# Substitutions at the interface of a minibinder and Tctex-1

The target is Tctex-1 from Kickxellaceae: MSAATKGSSTEKVYKHLKAAVDLAIGNGEYHHGLLPELHTNIVSYAMKKLAAMRASATKAIVTCTIVQNTGAGFHIGNATRWDESADSMVTYKFTNAALTIIVTAYLVSC

The starting minibinder: MEVKLFARKDGKEVDVGKIVSVKKENGELTIEVELDQEKIKKLKLDDDEPIIILLDIIFKNGQVILTSIAIEFEDASNSIEFIIQLPSPLKNN

Here is the predicted structure of the unmutated complex.
């Protein structure tokens, strides 16, 4: 596939991450017992969309972190080291009064 | 601080390995895990589905961080290093 569309692919990746969160979040309330399901729904959707768009020699890695907002204001970042360097990284951050969700996609050349 | 490593399959938490180290420095939490390849193989029901490895981190103040990585079965290496930048309230836990 064309290398000339990488900028457009990054925008598509970002939109897929945003959609993954939007579809899964519901009313956006914090429910600790439902976090694993929320997490799985986000990551599964994102992985499915990325698999459909990536080149055969490229692998996708998705990380998702969910943290309850306490009202104290905070910043959280997430990084995962893998055996190979990522070719590109796209992050979407969602936040409301109750929680913060950070989803990151790494596209890695094999 | 308590750290739990698992995967989910059929709505159940499944053991997938062990936590090798936990290091907290300068507001950064580094957790190294080692995956049990025999247990990972048992998770493989469909080659199209990624493995989702979850790390549930419970701090002394009760705050929880749930983080994950989704990987393809072919990429399920022996070790994964999670690096998490902690918010200010968690830096001293």
């Amino acid at each position: 596939m064309s290398a000339a569309t990488k900028g457009s692919s990054t925008e598509k990746v970002y939109k897929h991450l945003k959609a993954a969160v939007d579809l899964a979040i519901g009313n956006g309330e914090y429910h600790h017992g439902l976090l694993p399901e929320l997490h799985t729904n986000i990551v599964s959707y994102a992985m499915k969309k990325l698999a459909a768009m990536r080149a055969s020699a490229t692998k996708a890695i998705v990380t998702c972190t969910i943290v309850q907002n306490t009202g104290a204001g905070f910043h959280i970042g997430n990084a995962t080291r893998w055996d190979e360097s990522a070719d590109s990284m796209v992050t979407y951050k969602f936040t409301n009064a109750a929680l913060t969700i950070i989803v990151t996609a790494y596209l890695v050349s094999c | 601080m308590e750290v739990k490593l698992f995967a989910r399959k059929d709505g159940k938490e499944v053991d997938v390995g062990k936590i090798v180290s936990v290091k907290k420095e300068n507001g950064e939490l580094t957790i190294e895990v080692e995956l049990d390849q025999e247990k990972i193989k048992k998770l493989k029901l469909d080659d199209d589905e990624p493995i989702i490895i979850l790390l549930d981190i419970i701090f002394k103040n009760g705050q929880v961080i749930l983080t994950s990585i989704a990987i393809e079965f072919e990429d399920a290496s022996n070790s994964i290093e999670f690096i998490i930048q902690l918010p200010s309230p968690l830096k001293n836990n």

Nothing here is measured in a lab: every structure and every outcome is a computational prediction.

## The binder's seventh strand

Ile83Leu, in the binder's seventh strand, leaves predicted affinity about the same. Both side chains rest against target Arg81, although the leucine design lacks the backbone hydrogen bond to target Ala79. The two isomers seem to offer a similar nonpolar surface, and the starting sequence remains the working design.

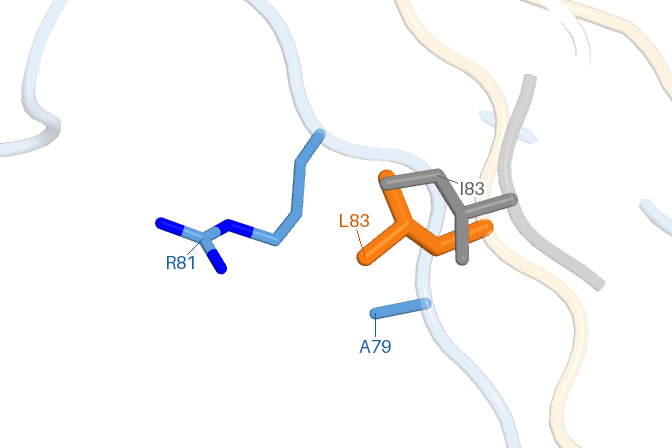
Ile83Leu beside target Ala79 and Arg81, with the old side chain in gray, the new one in orange and target residues in blue. Throughout, dashed lines are the polar contacts of just the one model drawn; some don't hold up in repeat predictions, and the text doesn't count them.

Gln85His, further along the strand, is expected neither to help nor to hurt. Histidine keeps glutamine's contact with target Gly77 and adds a backbone hydrogen bond to it. Such a bond needs no particular side chain, so histidine may offer nothing special. Gln85 stays.

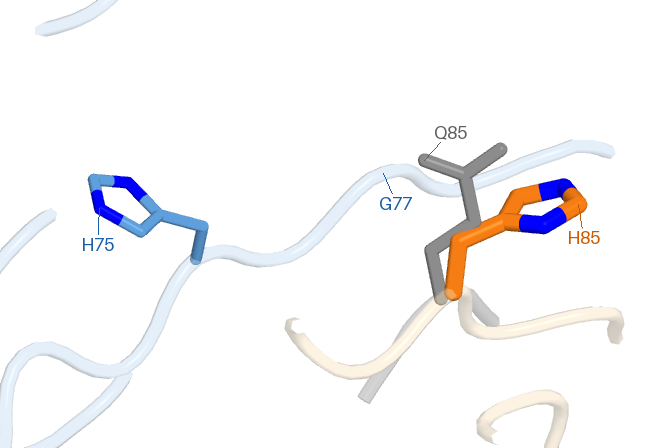
Gln85His beside target His75 and Gly77.

## The sixth strand and the target's helical face

Ala70Arg, in the binder's sixth strand, is predicted to bind worse. Alanine touches target Met47 while its backbone pairs with target Val62; with arginine, the binder cannot be placed reliably. A long, charged side chain probably fits poorly in this nonpolar space, and Ala70 is retained.

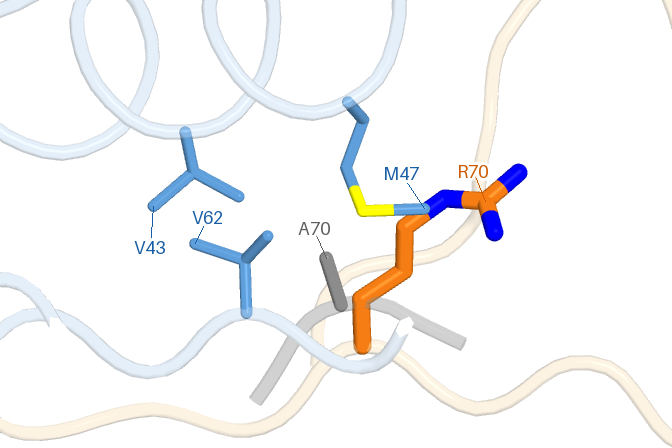
Ala70Arg with target Val43, Met47 and Val62.

Ser68Ile performs about as well in silico as the working design and is not adopted. The backbone still pairs with target Cys64, while serine's hydrogen bond to target His39 gives way to packing against target His39 and Val43. Binder Arg8, Ile52 and Leu54 lose contacts, which may cancel any benefit.

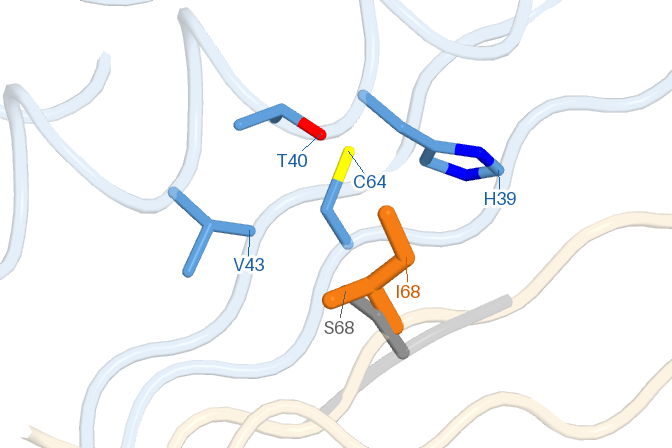
Ser68Ile among target His39, Thr40, Val43 and Cys64.

With Val64Glu, predicted affinity is essentially unchanged. Valine lies against target His32, and glutamate hydrogen-bonds to that residue instead. Elsewhere, binder Glu74 gains a salt bridge to target Lys59. Histidine can accept either nonpolar or polar partners, which may make this an even trade. Val64 stays.

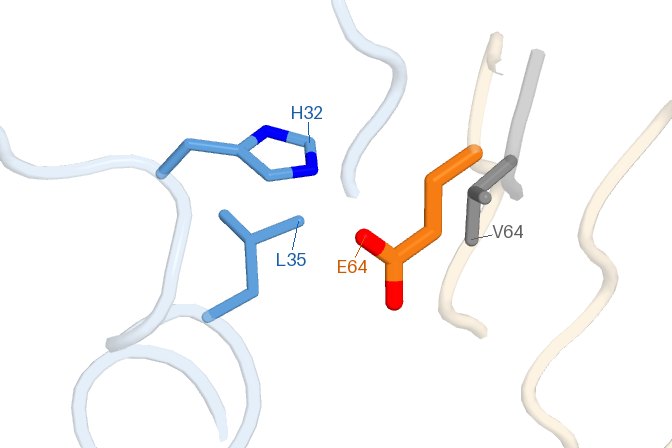
Val64Glu near target His32 and Leu35.

## The loop after the sixth strand and the nearby sheet

Ser77Pro, in a binder loop, is predicted to bind better and becomes part of the working design. Serine only grazes target Asp83, and proline only grazes target Trp82, although binder Ala70 gains contact with target Val43. The local contacts explain little. Proline restricts the backbone, so it may steady the loop in a useful shape.

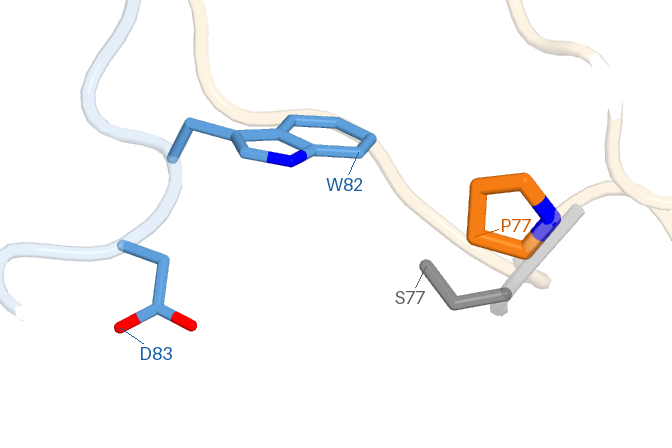
Ser77Pro beside target Trp82 and Asp83.

Asp56Ile, in the binder's fifth strand, underperforms this new working design in silico. Aspartate lightly touches target His32, whereas isoleucine has no consistent partner. Binder Gln63 gains contact with target Phe74, but binder Leu66 loses its packing with target Pro36, and hydrogen bonds from binder Leu66 and Thr67 to the target disappear. The substitution may unsettle the neighboring strand, and it is dropped.

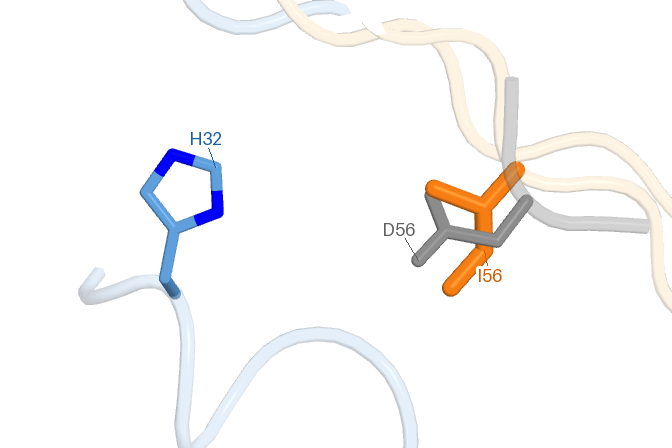
Asp56Ile near target His32.

Ser68Phe, back on the sixth strand, is expected to hurt a great deal. Serine hydrogen-bonds to target His39 and Cys64, while the phenylalanine design yields no dependable bound arrangement. Since isoleucine is tolerated here, the bulk of the ring is a likelier cause than the missing hydroxyl. Ser68 remains.

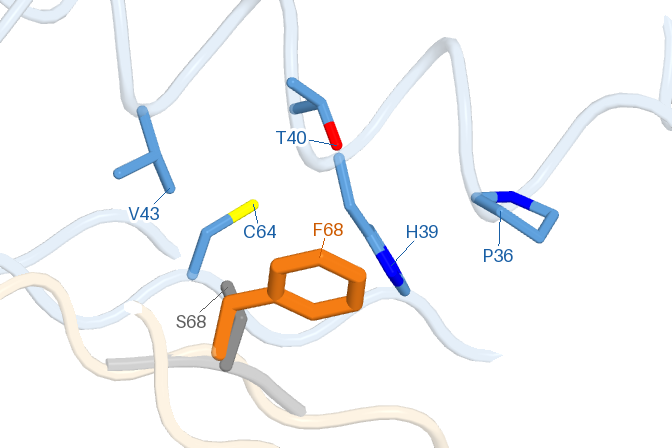
Ser68Phe among target Pro36, His39, Thr40, Val43 and Cys64.

For Phe73Val, in the loop, predicted affinity is lower, so Phe73 is kept. Neither residue makes lasting contact with the target. However, binder Ile71 moves from target Trp82 to target Ile61, and binder Ser68 loses packing against target His39. Phenylalanine may support the interface indirectly by shaping the binder.

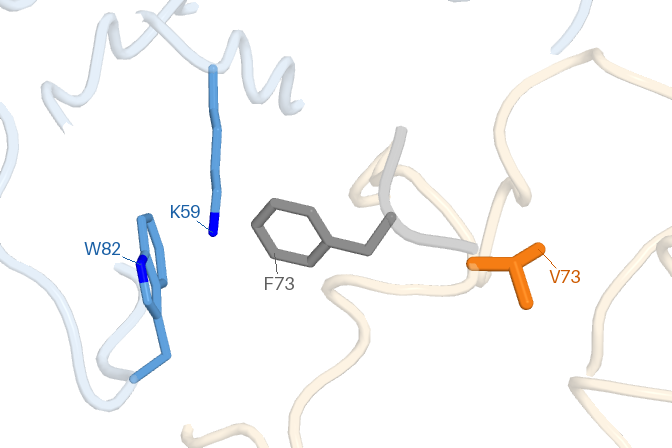
Phe73Val with target Lys59 and Trp82.

## The flanks of the central strand pair

Ile84Leu, in the seventh strand, outperforms the working design in silico and is carried forward with Ser77Pro. Isoleucine only brushes target Ile76 and Gly77, whereas leucine settles against target Asn78. Leucine branches one carbon further from the backbone, which plausibly puts the same nonpolar volume within better reach of the target.

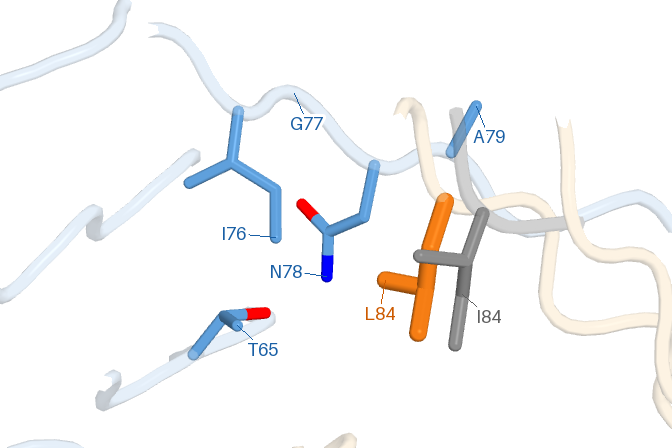
Ile84Leu beside target Ile76, Gly77 and Asn78.

Val64Arg is predicted to bind worse and is set aside. Arginine keeps valine's contact with target His32, hydrogen-bonds to its backbone and reaches target Leu35. Yet binder Ile52, Thr67 and Ser68 lose contacts with target Thr40, Cys64 and His39, respectively. Glutamate is tolerated here, so arginine's length or positive charge is more suspect than polarity itself.

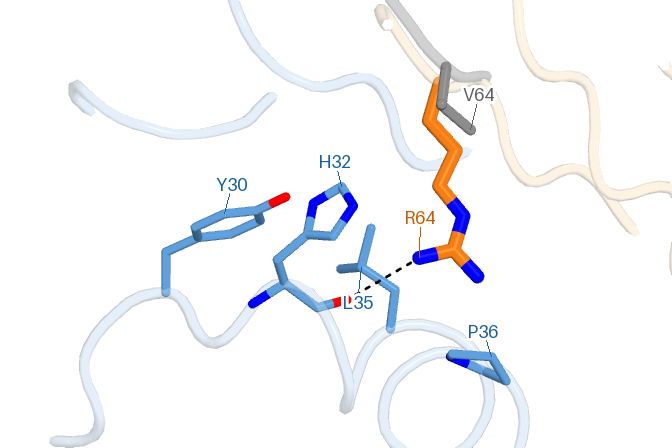
Val64Arg with target Tyr30, His32, Leu35 and Pro36.

With Asp75Asn, in the loop, predicted affinity is much lower. Asparagine still lies against target Lys59 but cannot form aspartate's salt bridge, and binder Phe6 and Arg8 lose contacts with target Pro36 and Glu37, respectively. The two side chains are nearly the same size, which points to the lost charge. Asp75 stays.

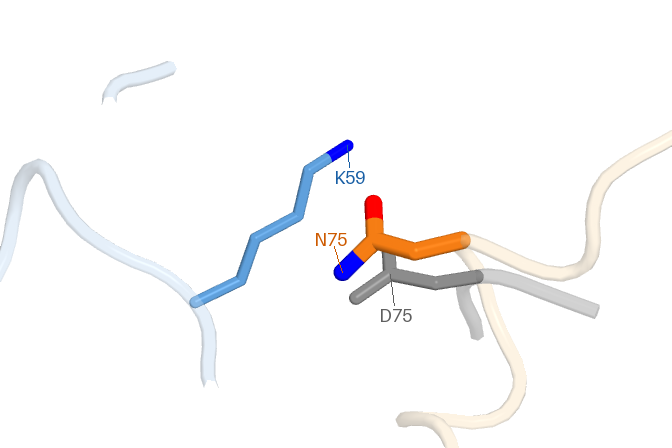
Asp75Asn beside target Lys59.

Arg8Tyr, in the binder's first strand, is expected to help greatly and joins the working design. Both residues lie against target Pro36 and Glu37. Further away, binder Gln63 gains contact with target Phe74, and binder Glu72 gains a hydrogen bond to the backbone of target Ala60. Aromatic rings often stack well on proline, so tyrosine may seat the binder more firmly, though the unchanged local partners leave the size of the gain unexplained.

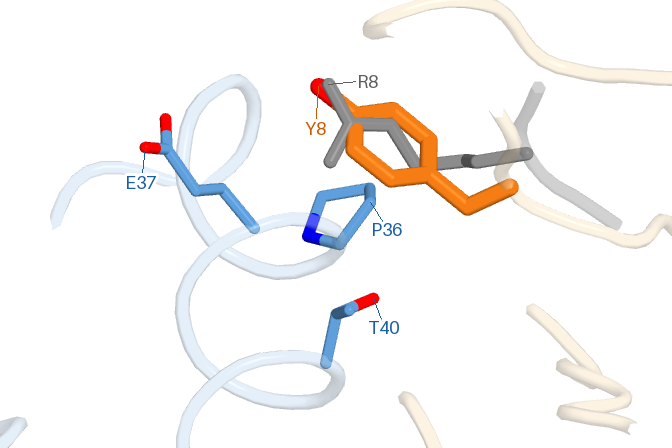
Arg8Tyr with target Pro36, Glu37 and Thr40.

Gln63Leu, on the sixth strand, underperforms the updated working design in silico. Glutamine rests against target Phe74, while leucine loses that contact and only skims target Val67 and Gln68. Extra hydrophobicity seems of little use when the side chain no longer meets its partner. Gln63 is retained.

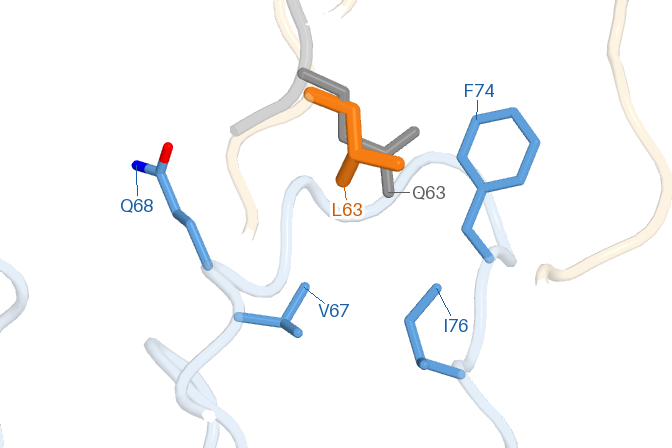
Gln63Leu among target Val67, Gln68, Phe74 and Ile76.

## Along the target helix and its neighboring strands

Glu72Ala, at the start of the binder loop, is expected to hurt and is not kept. Glutamate forms a salt bridge with target Arg54 and a hydrogen bond to the backbone of target Ala60. With alanine, the binder shifts: its Ala72 meets target Val43, Met47 and Val62, the partners of binder Ala70 in the working design, and contacts change along the sixth strand. This suggests that glutamate helps set the alignment of the paired strands.

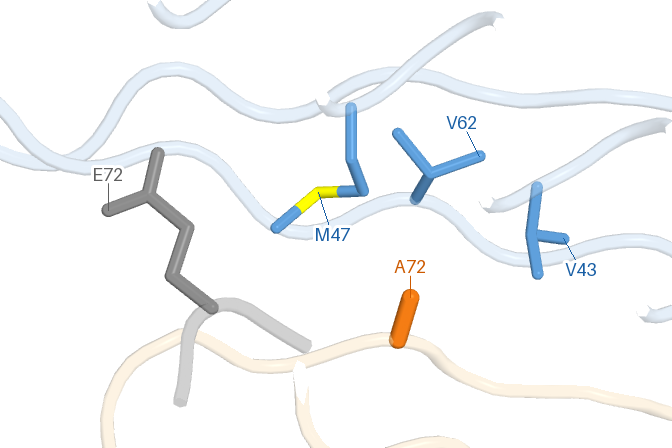
Glu72Ala with target Val43, Met47 and Val62, the old binder laid onto the new pose.

Phe6Met, in the first strand, is predicted to bind worse, so Phe6 remains. Phenylalanine lies against target Pro36, but methionine finds no stable contact. Binder Tyr8 trades target Glu37 for Thr40, and binder Glu72 loses its bond to target Ala60. As at binder position 8, a flat ring appears to suit this proline better than a flexible chain.

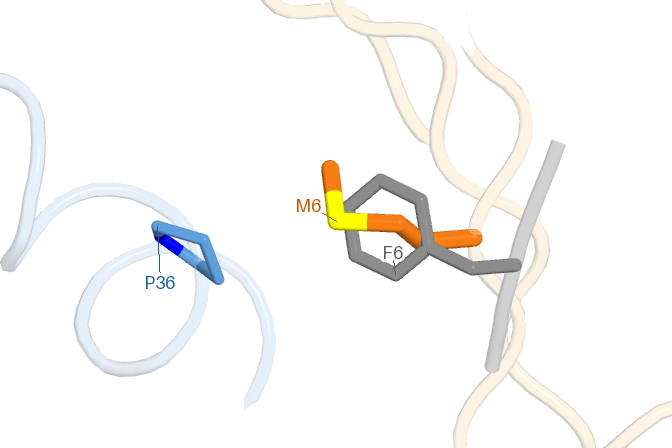
Phe6Met beside target Pro36.

Glu72Ser underperforms in silico by a wide margin. Serine makes only glancing contact with target Met47, replacing neither glutamate's salt bridge to target Arg54 nor its bond to target Ala60. Binder Gln63 also loses target Phe74. Both short, neutral replacements fare worse, suggesting that reach and charge matter here. Glu72 stays.

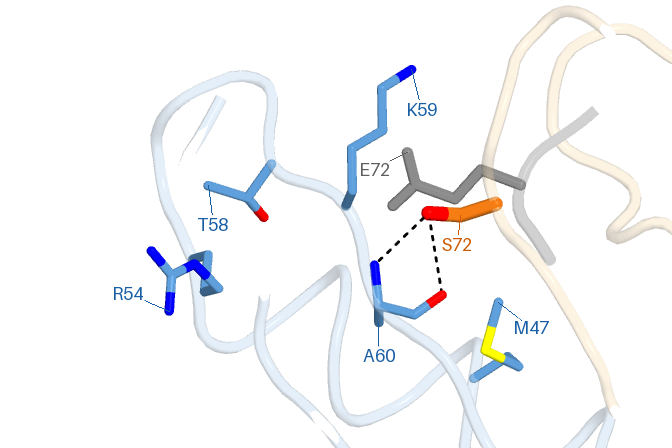
Glu72Ser with target Met47, Arg54 and Ala60.

Ile71Trp, at the end of the sixth strand, leaves predicted affinity about level and is not adopted. Either residue contacts target Trp82. With tryptophan, binder Glu72 pairs its backbone with target Ala60 and binder Phe73 reaches target Lys59, but binder Ala70 loses target Val43 and binder Asp75 loses its salt bridge. The new contacts may make up for those losses.

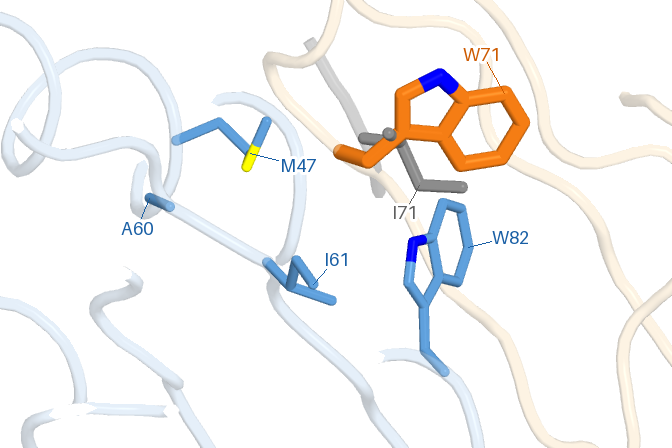
Ile71Trp among target Met47, Ala60, Ile61 and Trp82.

Leu66Ile is expected to make little difference, and Leu66 is kept. Both residues touch target Leu35 and His39 and pair with the backbone of target Ile66. Isoleucine exchanges target Pro36 for His32, and binder Ile65 gains target Phe74. Either branched, nonpolar shape seems to fill this site adequately.

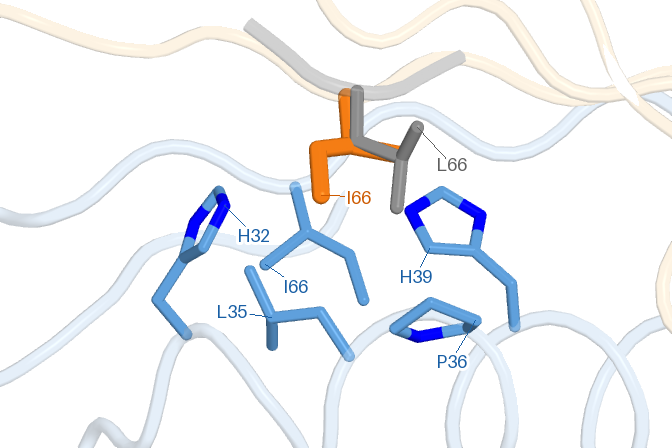
Leu66Ile with target His32, Leu35, Pro36, His39 and Ile66.

## The whole interface

The best design overall carries Arg8Tyr/Ser77Pro/Ile84Leu and is predicted to bind far better than the starting minibinder, with a confidently modelled interface.

Its sequence: MEVKLFAYKDGKEVDVGKIVSVKKENGELTIEVELDQEKIKKLKLDDDEPIIILLDIIFKNGQVILTSIAIEFEDAPNSIEFILQLPSPLKNN

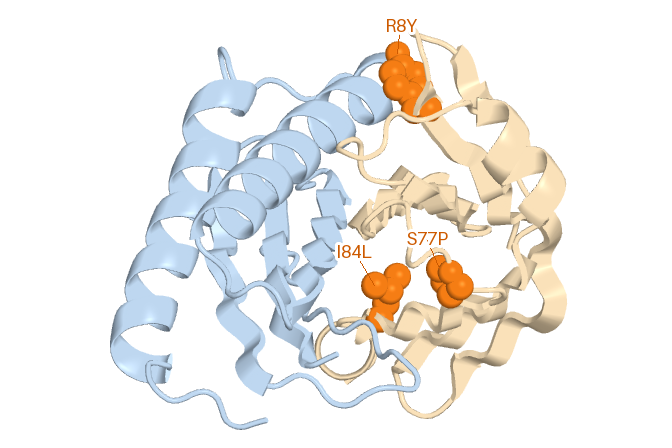
The final complex, with the target in pale blue, the binder in pale orange and the Arg8Tyr/Ser77Pro/Ile84Leu side chains as orange spheres.

The predictions favor a binder that pairs backbones with two target strands: its sixth strand with target Val62, Cys64 and Ile66, and its seventh with target Gly77 and Ala79. Where the sixth strand faces the target helix, they favor leucine or isoleucine at binder position 66, serine or isoleucine at 68 and a small alanine at 70. On the seventh strand, leucine is preferred to isoleucine at 84, beside target Asn78.

Around this core, the predictions favor aromatic rings at binder positions 6 and 8 against target Pro36, and glutamine at 63 against target Phe74. In the binder loop, they favor acidic residues at 72 and 75, facing target Arg54 and Lys59, along with proline at 77. Binder positions 71, 83 and 85 tolerate the alternatives tried, without a predicted gain.

The changes to avoid in the binder, by these predictions, are a bulky ring at 68, arginine at 64 or 70, and loss of the negative charge at 72 or 75. Binder Asp56 and Phe73 are also worth keeping: replacing them lowers predicted affinity even when they make little or no direct contact with the target.